Designing a minibinder against a Mur ligase C-terminal domain

An exposed β-strand edge poses a double chemical problem. Its backbone needs hydrogen-bond partners, while the largely nonpolar surfaces on either side need side chains shaped to cover them. Our target, a Mur ligase C-terminal domain-containing protein from a freshwater metagenome, offers such an edge between helices. Every structure and outcome here is computed, and nothing has been measured.

Target sequence: MTLTAAKRYAGDGRVLVIFQPHRYSRTKAFMSEFAKSLGVADEVVLLEIYAASETPIPGITSESIVEEMTNGHFIPNFLEASEWIIAQAKPGDVILTLGAGDVNSLAPIISDGLARRFS

Starting binder, 68 residues: MKEILEMMEKLGMPSTIYFFPKKGKTYKVEAKDLEEAIKKLEKLEDKEIVAIEFKDGKFIIYFVDKNN

Backbone model:
């Protein structure tokens, strides 16, 4: 249980997520839990795993997580992922950036894009 | 909204949640932990919350005055 509060708050709106997993070892340990928890959201964009100097682990990719989801999309390019969210959003939706610190740099980009689109 | 703050802390990772942009000048308040964030949120009942950031145990709550 991690995103249920956002879903309840959104009411008739949707919860849209951009998630960047942190480190291959952590992602391997929590892969199924991430897929299950993020499944509560309406749309989820996964970015590339942020390696943090770890060596890739075979089979542990953001694409592997997306394959376990019905609502997941792998979009590794940060700007393209932001544009996808901005294009999907509707008034009443709730948008969450989550994970490695770099993903939070998308927050002002998304905020500015939404303001421009709905101004 | 208290449940949103609790959710963000329990996620245990940096996050930002946006409640779709509203028109108006945006203000912010900072909170050093969950308890302070809840207390400050209670004082914002007459404002519209537009975003909340969580990082390193701290919250930043962004709000606007309700529209004319």
């Amino acid at each position: 249980m991690t995103l249920t509060a956002a879903k309840r708050y959104a009411g008739d709106g949707r919860v849209l997520v951009i998630f960047q997993p942190h480190r291959y070892s952590r992602t391997k340990a929590f892969m199924s839990e991430f897929a299950k928890s993020l499944g509560v959201a309406d749309e989820v964009v996964l970015l590339e795993i942020y390696a943090a100097s770890e060596t890739p682990i075979p089979g542990i990719t953001s694409e592997s997580i997306v394959e376990e989801m019905t609502n997941g999309h792998f979009i590794p390019n940060f700007l393209e992922a932001s544009e996808w969210i901005i294009a999907q959003a509707k008034p009443g939706d709730v948008i969450l950036t989550l994970g490695a610190g770099d993903v939070n740099s998308l927050a002002p980009i998304i905020s500015d894009g939404l303001a421009r689109r709905f101004s | 909204m208290k449940e949103i703050l609790e959710m963000m802390e329990k996620l245990g990772m940096p996050s930002t949640i946006y409640f779709f942009p509203k028109k108006g000048k945006t203000y912010k308040v900072e909170a050093k932990d969950l308890e302070e964030a809840i207390k400050k949120l209670e004082k914002l009942e007459d404002k519209e919350i537009v975003a909340i950031e969580f990082k390193d145990g701290k919250f930043i709550i962004y709000f606007v005055d309700k529209n004319n």

The binder's first strand pairs with the target's edge through backbone hydrogen bonds, from binder Thr16 to target Thr97 and from binder Tyr18 to target Ile95. Its first helix lies against the target's N-terminal segment. All mutations are in the binder, and each mutant is made from, and compared with, the best design so far.

1. We begin with leucine in place of Met7, a helix residue resting on target Leu3, Ala5 and Ala6. In silico, this should lower affinity. Leucine keeps only Ala5, and binder Leu11 also loses target Leu3. Methionine's long, flexible chain probably reaches across this patch in a way that a shorter, branched one cannot. The starting design stays.

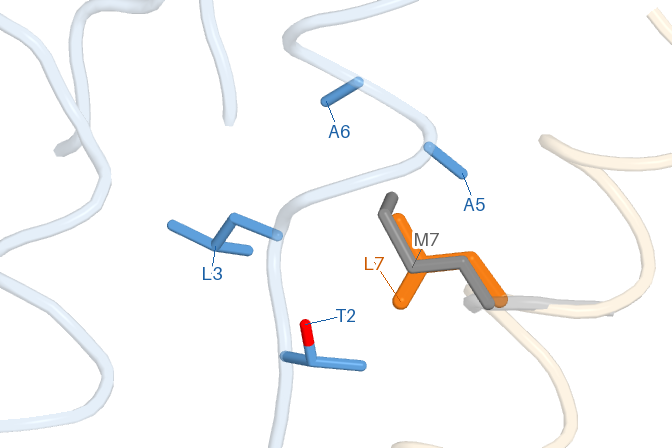
Leucine in place of Met7 near target Leu3, Ala5 and Ala6, with the old side chain gray, the new one orange and target residues blue. Only one of the repeated predictions is pictured each time, with dashes for its possible hydrogen bonds; the description keeps to bonds found in a majority of the models.

2. This mutant has serine in place of Pro14 and valine in place of Phe20. Pro14 makes a backbone hydrogen bond to target Gly99; Phe20 lies against target Ala89, Lys90, Pro91, Asp93, Leu114 and Phe118. When the pair is modelled, the complex is about as stable as before. Serine preserves the backbone bond. Valine gives up Lys90 and Pro91 but meets Ile95 and forms backbone bonds to Gly92 and Asp93, plausibly an even trade. Neither mutation is kept.

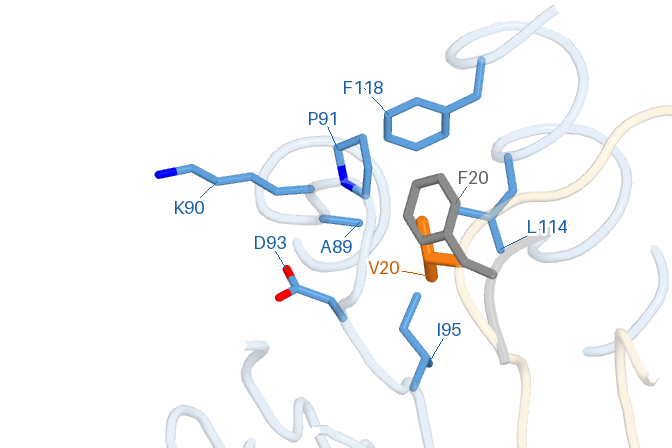
Valine in place of Phe20, with target Ala89, Asp93, Ile95, Leu114 and Phe118.

3. Next come tyrosine in place of Glu3, which forms a salt bridge with target Arg8, and leucine in place of Met7, over the target's Leu3 patch. This mutant is predicted to be a far weaker binder and is dropped. It has no reliable modelled placement, so new contacts cannot be read. Losing the charge pair may compound the cost already seen for leucine.

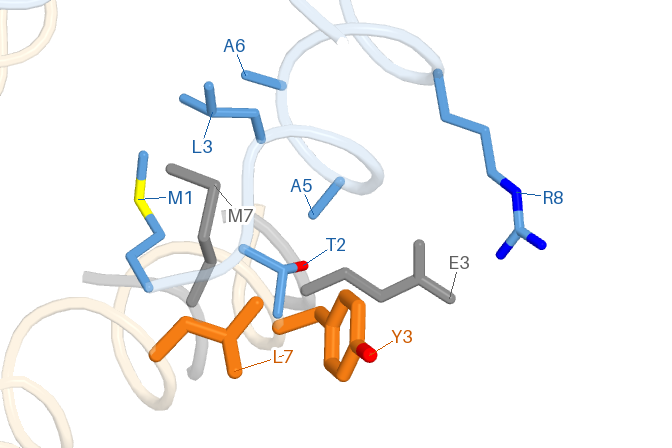
Tyrosine in place of Glu3 and leucine in place of Met7, with target Leu3, Ala5, Ala6 and Arg8.

4. Consider tyrosine in place of Phe20, whose ring lies between the target's Lys90 loop and final helix. The computed verdict is that it makes little difference. Tyrosine hydrogen-bonds to the backbone of target Lys90 and still touches Pro91 and Phe118, but leaves Ala89, Asp93 and Leu114. The polar gain seems to offset the lost packing, and Phe20 stays.

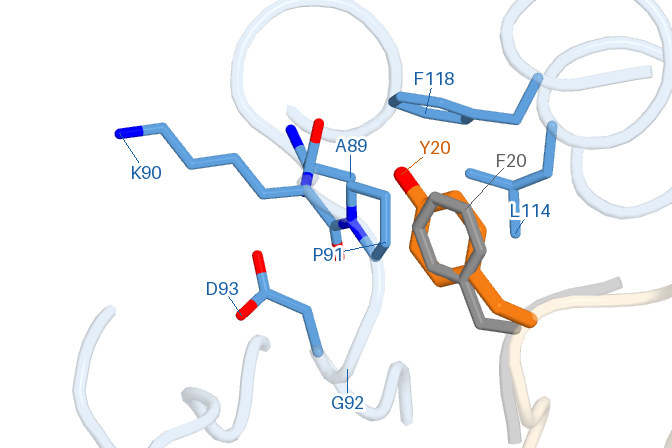
Tyrosine in place of Phe20, with target Lys90, Pro91, Leu114 and Phe118.

5. Two strand positions change, with phenylalanine in place of Ser15 and tryptophan in place of Tyr18. Ser15 touches target Leu98; Tyr18 pairs with target Ile95 and touches Ser111. Together they leave the predicted hold looser and are discarded. Phe15 adds target Leu96 and Trp18 adds packing on Ile95 and Ala107, but the binder's helix loses contact with target Leu3, Ala6 and Leu98. Bulk at position 15 may displace that helix, though this mutant cannot separate the two effects.

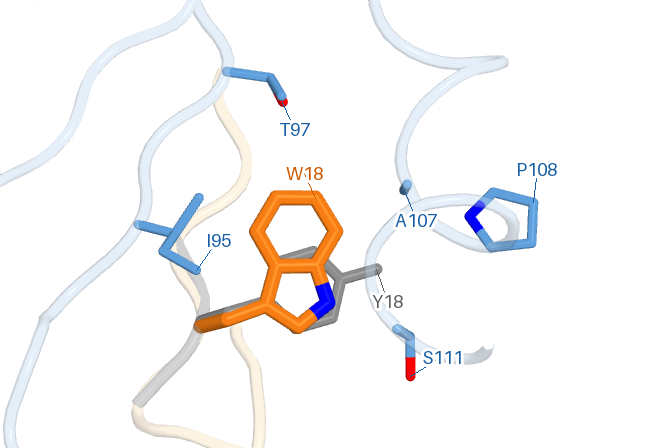
Tryptophan in place of Tyr18, with target Ile95, Thr97, Ala107 and Ser111.

6. Now valine in place of Phe20 is tried alone, removing the ring beside target Pro91 and Phe118. The prediction is probably indistinguishable from the best design so far, which stays. Valine again makes backbone bonds to target Gly92 and Asp93 and touches Ile95, Leu114 and Phe118. Extra strand pairing appears to compensate for the smaller side chain.

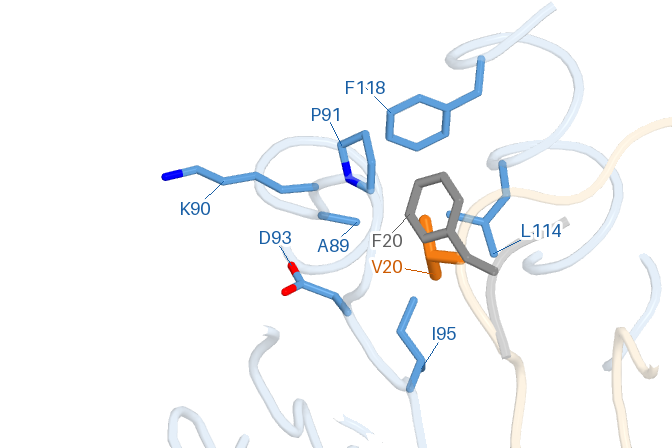
Valine in place of Phe20, with target Asp93, Ile95, Leu114 and Phe118.

7. Here we have asparagine in place of Met7, which covers target Leu3, Ala5 and Ala6, and alanine in place of Pro14, the partner of target Gly99. In silico, affinity should fall sharply. Alanine retains the backbone bond, but Asn7 trades the nonpolar patch for a hydrogen bond to target Thr2, and binder Leu11 loses target Leu3 and Leu98. The polar replacement in the helix is the likelier culprit. Both are dropped.

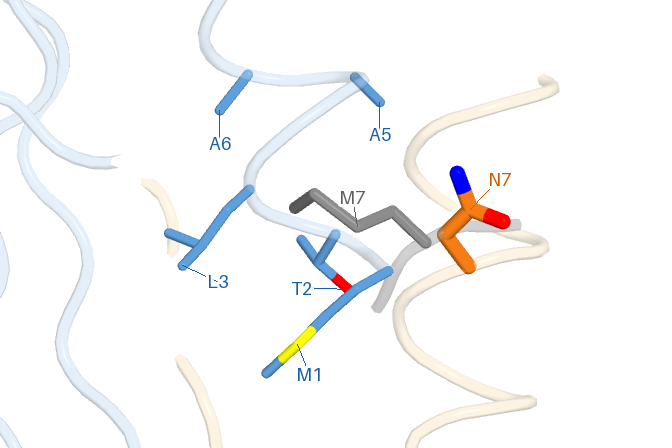
Asparagine in place of Met7, with target Thr2, Leu3, Ala5 and Ala6.

8. Take arginine in place of Ser15, beside target Leu98, and leucine in place of Phe20, beside target Leu114 and Phe118. The modelled complex is greatly destabilized, so neither is kept. Arg15 hydrogen-bonds to the backbone of target Gly99, but Leu98 loses its packing against binder positions 11, 13 and 15. Leu20 makes the same backbone bonds as valine while missing Phe118. Since position 20 has tolerated other residues, suspicion falls mainly on the large, charged arginine.

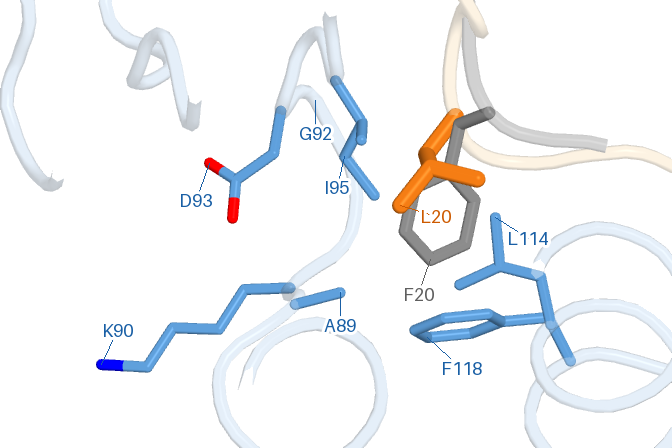
Leucine in place of Phe20, with target Gly92, Asp93, Ile95, Leu114 and Phe118.

9. This mutant carries isoleucine in place of Met7, on the target's Leu3 patch, and glutamate in place of Gly12, a loop residue with no lasting target contact. It is expected to be a much weaker binder and is set aside. Ile7 touches only target Thr2, Glu12 finds no partner, and binder Leu11 loses target Leu3 and Leu98. Isoleucine may lack the necessary reach, or the loop may need glycine's flexibility.

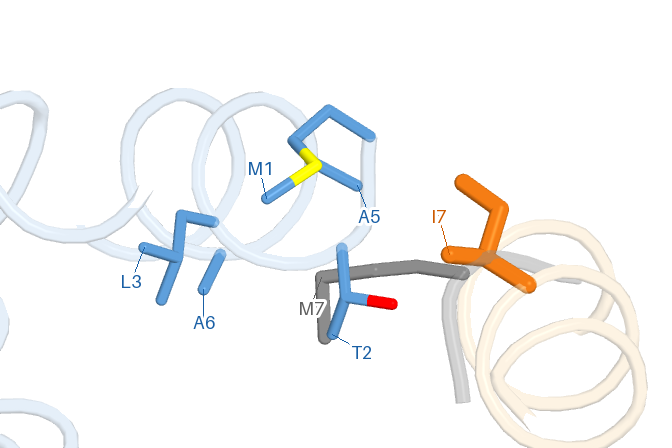
Isoleucine in place of Met7, with target Thr2, Leu3, Ala5 and Ala6.

10. We combine tryptophan in place of Tyr18, which touches target Ser111, with valine in place of Phe20, which lies against target Leu114 and Phe118. The computed verdict is beneficial, and this becomes the best design so far. Trp18 keeps the backbone pairing, spreads over target Ile95, Thr97, Ala107, Ile110 and Leu114, and hydrogen-bonds to Ser111. Val20 holds target Asp93, Ile95 and Phe118. Valine alone was neutral, which points to the broad indole ring, perhaps given room by its smaller neighbour. Tryptophan is never tested alone, however, and its earlier pairing with Phe15 fared worse.

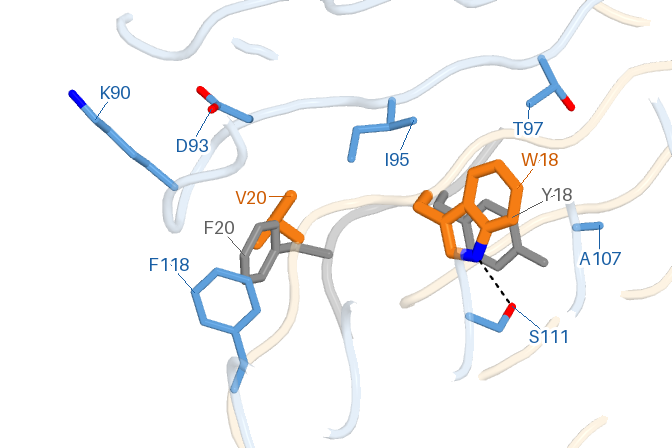
Tryptophan in place of Tyr18 and valine in place of Phe20, with target Ile95, Ala107, Ser111 and Phe118.

11. With Trp18 and Val20 carried forward, we try leucine in place of Pro14 and valine in place of Phe19. Pro14 now rests on target Gly99 and Ala100, and binder Phe19 on target Tyr9 and Val94. The predicted hold is far looser, and both are dropped. Leu14 keeps its backbone bond but shifts toward target Val103 and Asn104, Val19 loses Val94, and Trp18 loses its hydrogen bond to Ser111. Either mutation could be unsettling the strand.

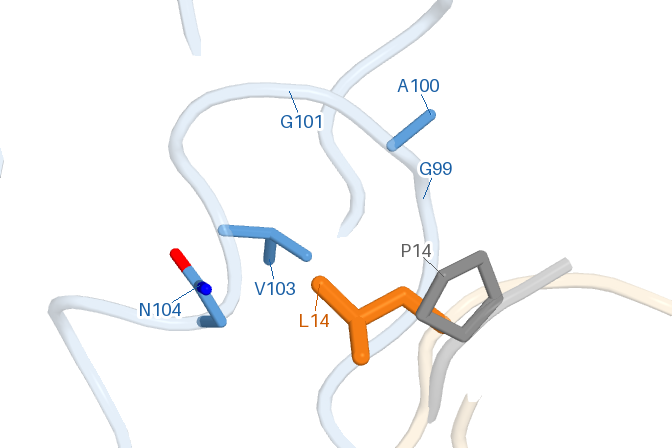
Leucine in place of Pro14, with target Gly99, Ala100, Val103 and Asn104.

12. Next are leucine in place of Trp18, which spans the target's edge strand and final helix, and tyrosine in place of Phe19, against target Tyr9 and Val94. The model marks this mutant as probably much looser, and it is not kept. Tyr19 retains both partners, whereas Leu18 loses target Thr97, Leu114 and the hydrogen bond to Ser111. The missing indole is the simplest explanation, though the added hydroxyl could also carry a cost.

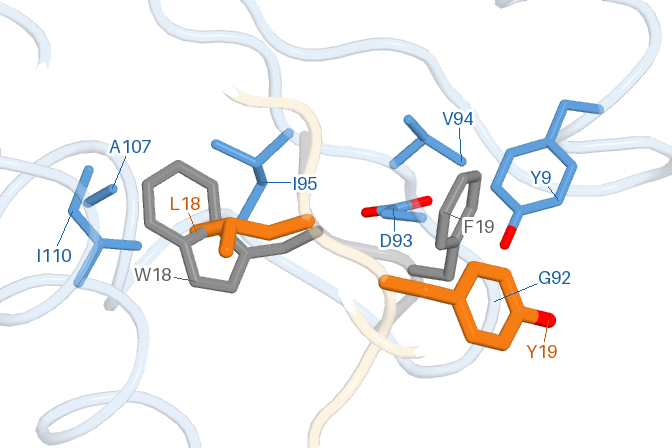
Leucine in place of Trp18 and tyrosine in place of Phe19, with target Tyr9, Val94, Ile95, Ala107 and Ile110.

13. Consider glutamate in place of Ile17, a strand residue lying against target Val94 and Leu96. In silico, this should lower affinity greatly, so Ile17 stays. The mutant cannot be placed on the target with any certainty. Burying a carboxylate among hydrocarbon side chains would strip away its water without supplying a partner, which probably explains the loss.

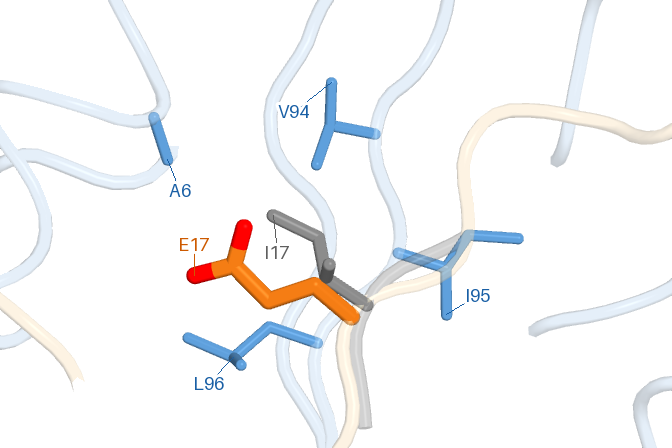
Glutamate in place of Ile17, with target Ala6, Val94 and Leu96.

14. On the binder's third strand we put glutamine in place of Glu53, which has no persistent contact with the target. The modelled complex is essentially unaffected, and the mutation is not adopted. Gln53 only grazes target Ala107, so the charge here seems to matter little.

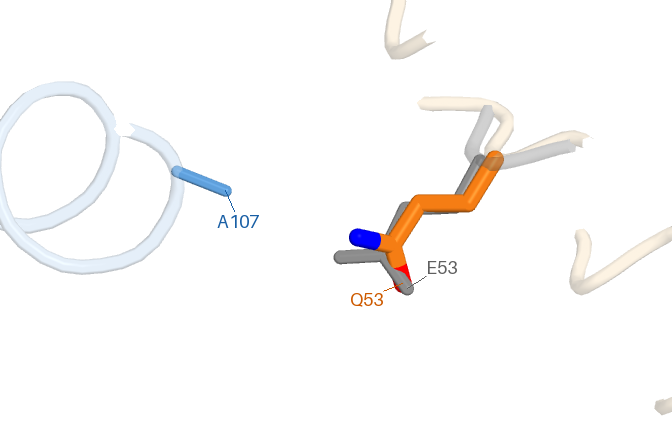
Glutamine in place of Glu53, near target Ala107.

15. On the same strand comes glutamate in place of Lys55, which just brushes target Asn104. This mutant is predicted to be about as effective a binder, and Lys55 stays. Glutamate makes the same glancing contact. Reversing a charge presumably costs little at the rim, where water remains available.

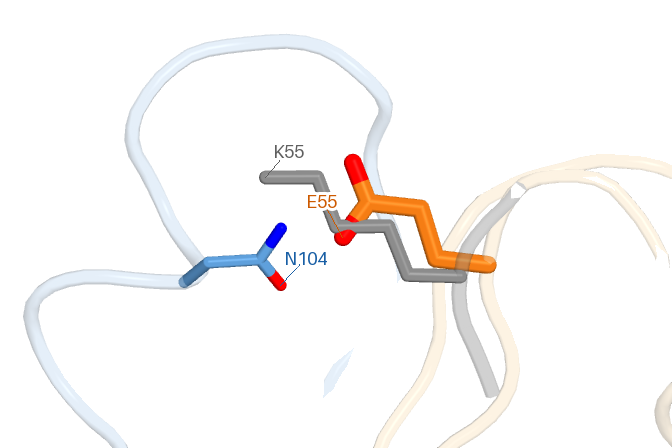
Glutamate in place of Lys55, near target Asn104.

16. This mutant has glycine in place of Met13 and glutamate in place of Pro14. Met13 lies on the target's Phe19, Leu98 and Gly99; Pro14 pairs with target Gly99 and touches Ala100. The computed verdict is detrimental, and both are dropped. Gly13 makes no lasting contact, while Glu14 exchanges the Gly99 backbone bond for a hydrogen bond to target Asn104. That bond probably cannot repay the lost packing and loop rigidity.

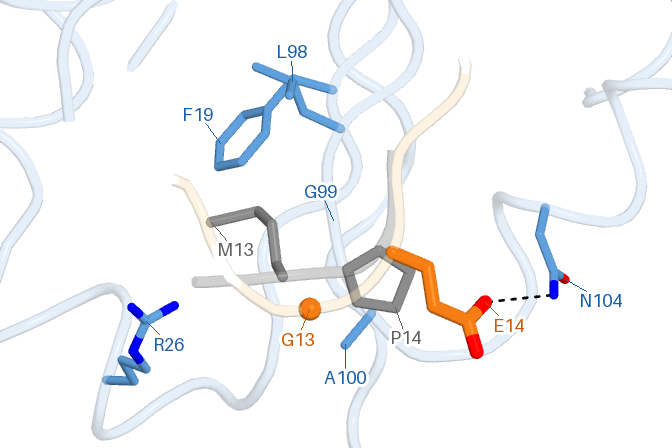
Glycine in place of Met13 and glutamate in place of Pro14, with target Phe19, Leu98, Gly99 and Asn104.

17. We try glycine in place of Pro21, which follows the binder's first strand and only skims target Phe118. This leaves the predicted hold tighter, and the mutation is kept. Glycine merely brushes target Pro91 and Phe118, so its own contacts do not explain the gain. A freer backbone may help neighbouring residues settle: binder Val20 now pairs with target Gly92 as well as Asp93, and binder Lys23 rests on target Phe118 and Ser119.

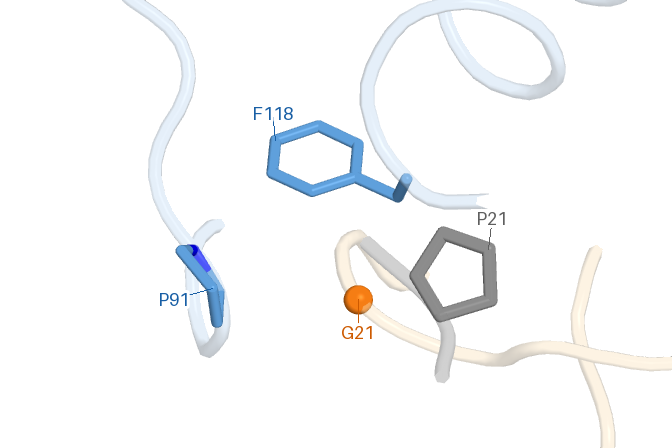
Glycine in place of Pro21, with target Pro91 and Phe118.

The best design overall has tryptophan in place of Tyr18, valine in place of Phe20 and glycine in place of Pro21. It is predicted to bind far better than the starting design, with a confidently modelled interface.

Final binder: MKEILEMMEKLGMPSTIWFVGKKGKTYKVEAKDLEEAIKKLEKLEDKEIVAIEFKDGKFIIYFVDKNN

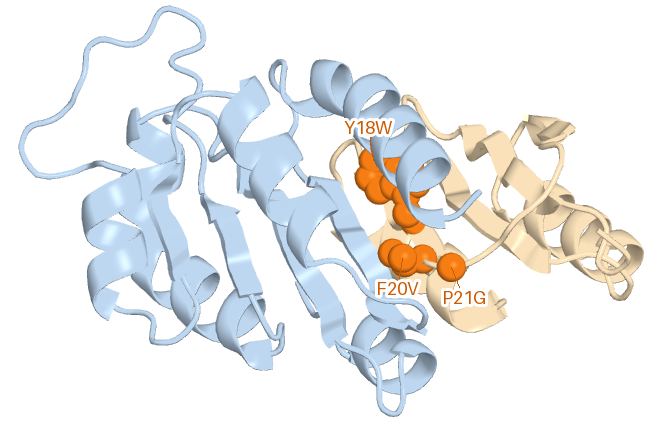
The final complex, with the target pale blue, the binder pale orange and the side chains that differ from the start as orange spheres.

What does this target want? The predictions favor a binder strand that pairs along the exposed edge, from target Gly92 to Gly99, with nonpolar side chains on both faces. On one face, binder Ile17 and Phe19 cover target Val94, Leu96 and Tyr9. On the other, a broad aromatic at position 18 reaches the final helix and hydrogen-bonds to target Ser111. The favored arrangement is Trp18 with a compact Val20, followed by a flexible Gly21.

In the binder's helix and loop, the predictions favor keeping the long, unbranched Met7 over target Leu3, Ala5 and Ala6, with Leu11 and Met13 against target Leu98. Binder Glu3, Pro14 and the small Ser15 are also worth retaining, although they change only alongside other mutations. Charge at binder positions 53 and 55 appears to matter little. The things to avoid are a charge at position 17, shorter side chains at position 7 and, less certainly, bulk at position 15 or smaller side chains at 13, 18 and 19.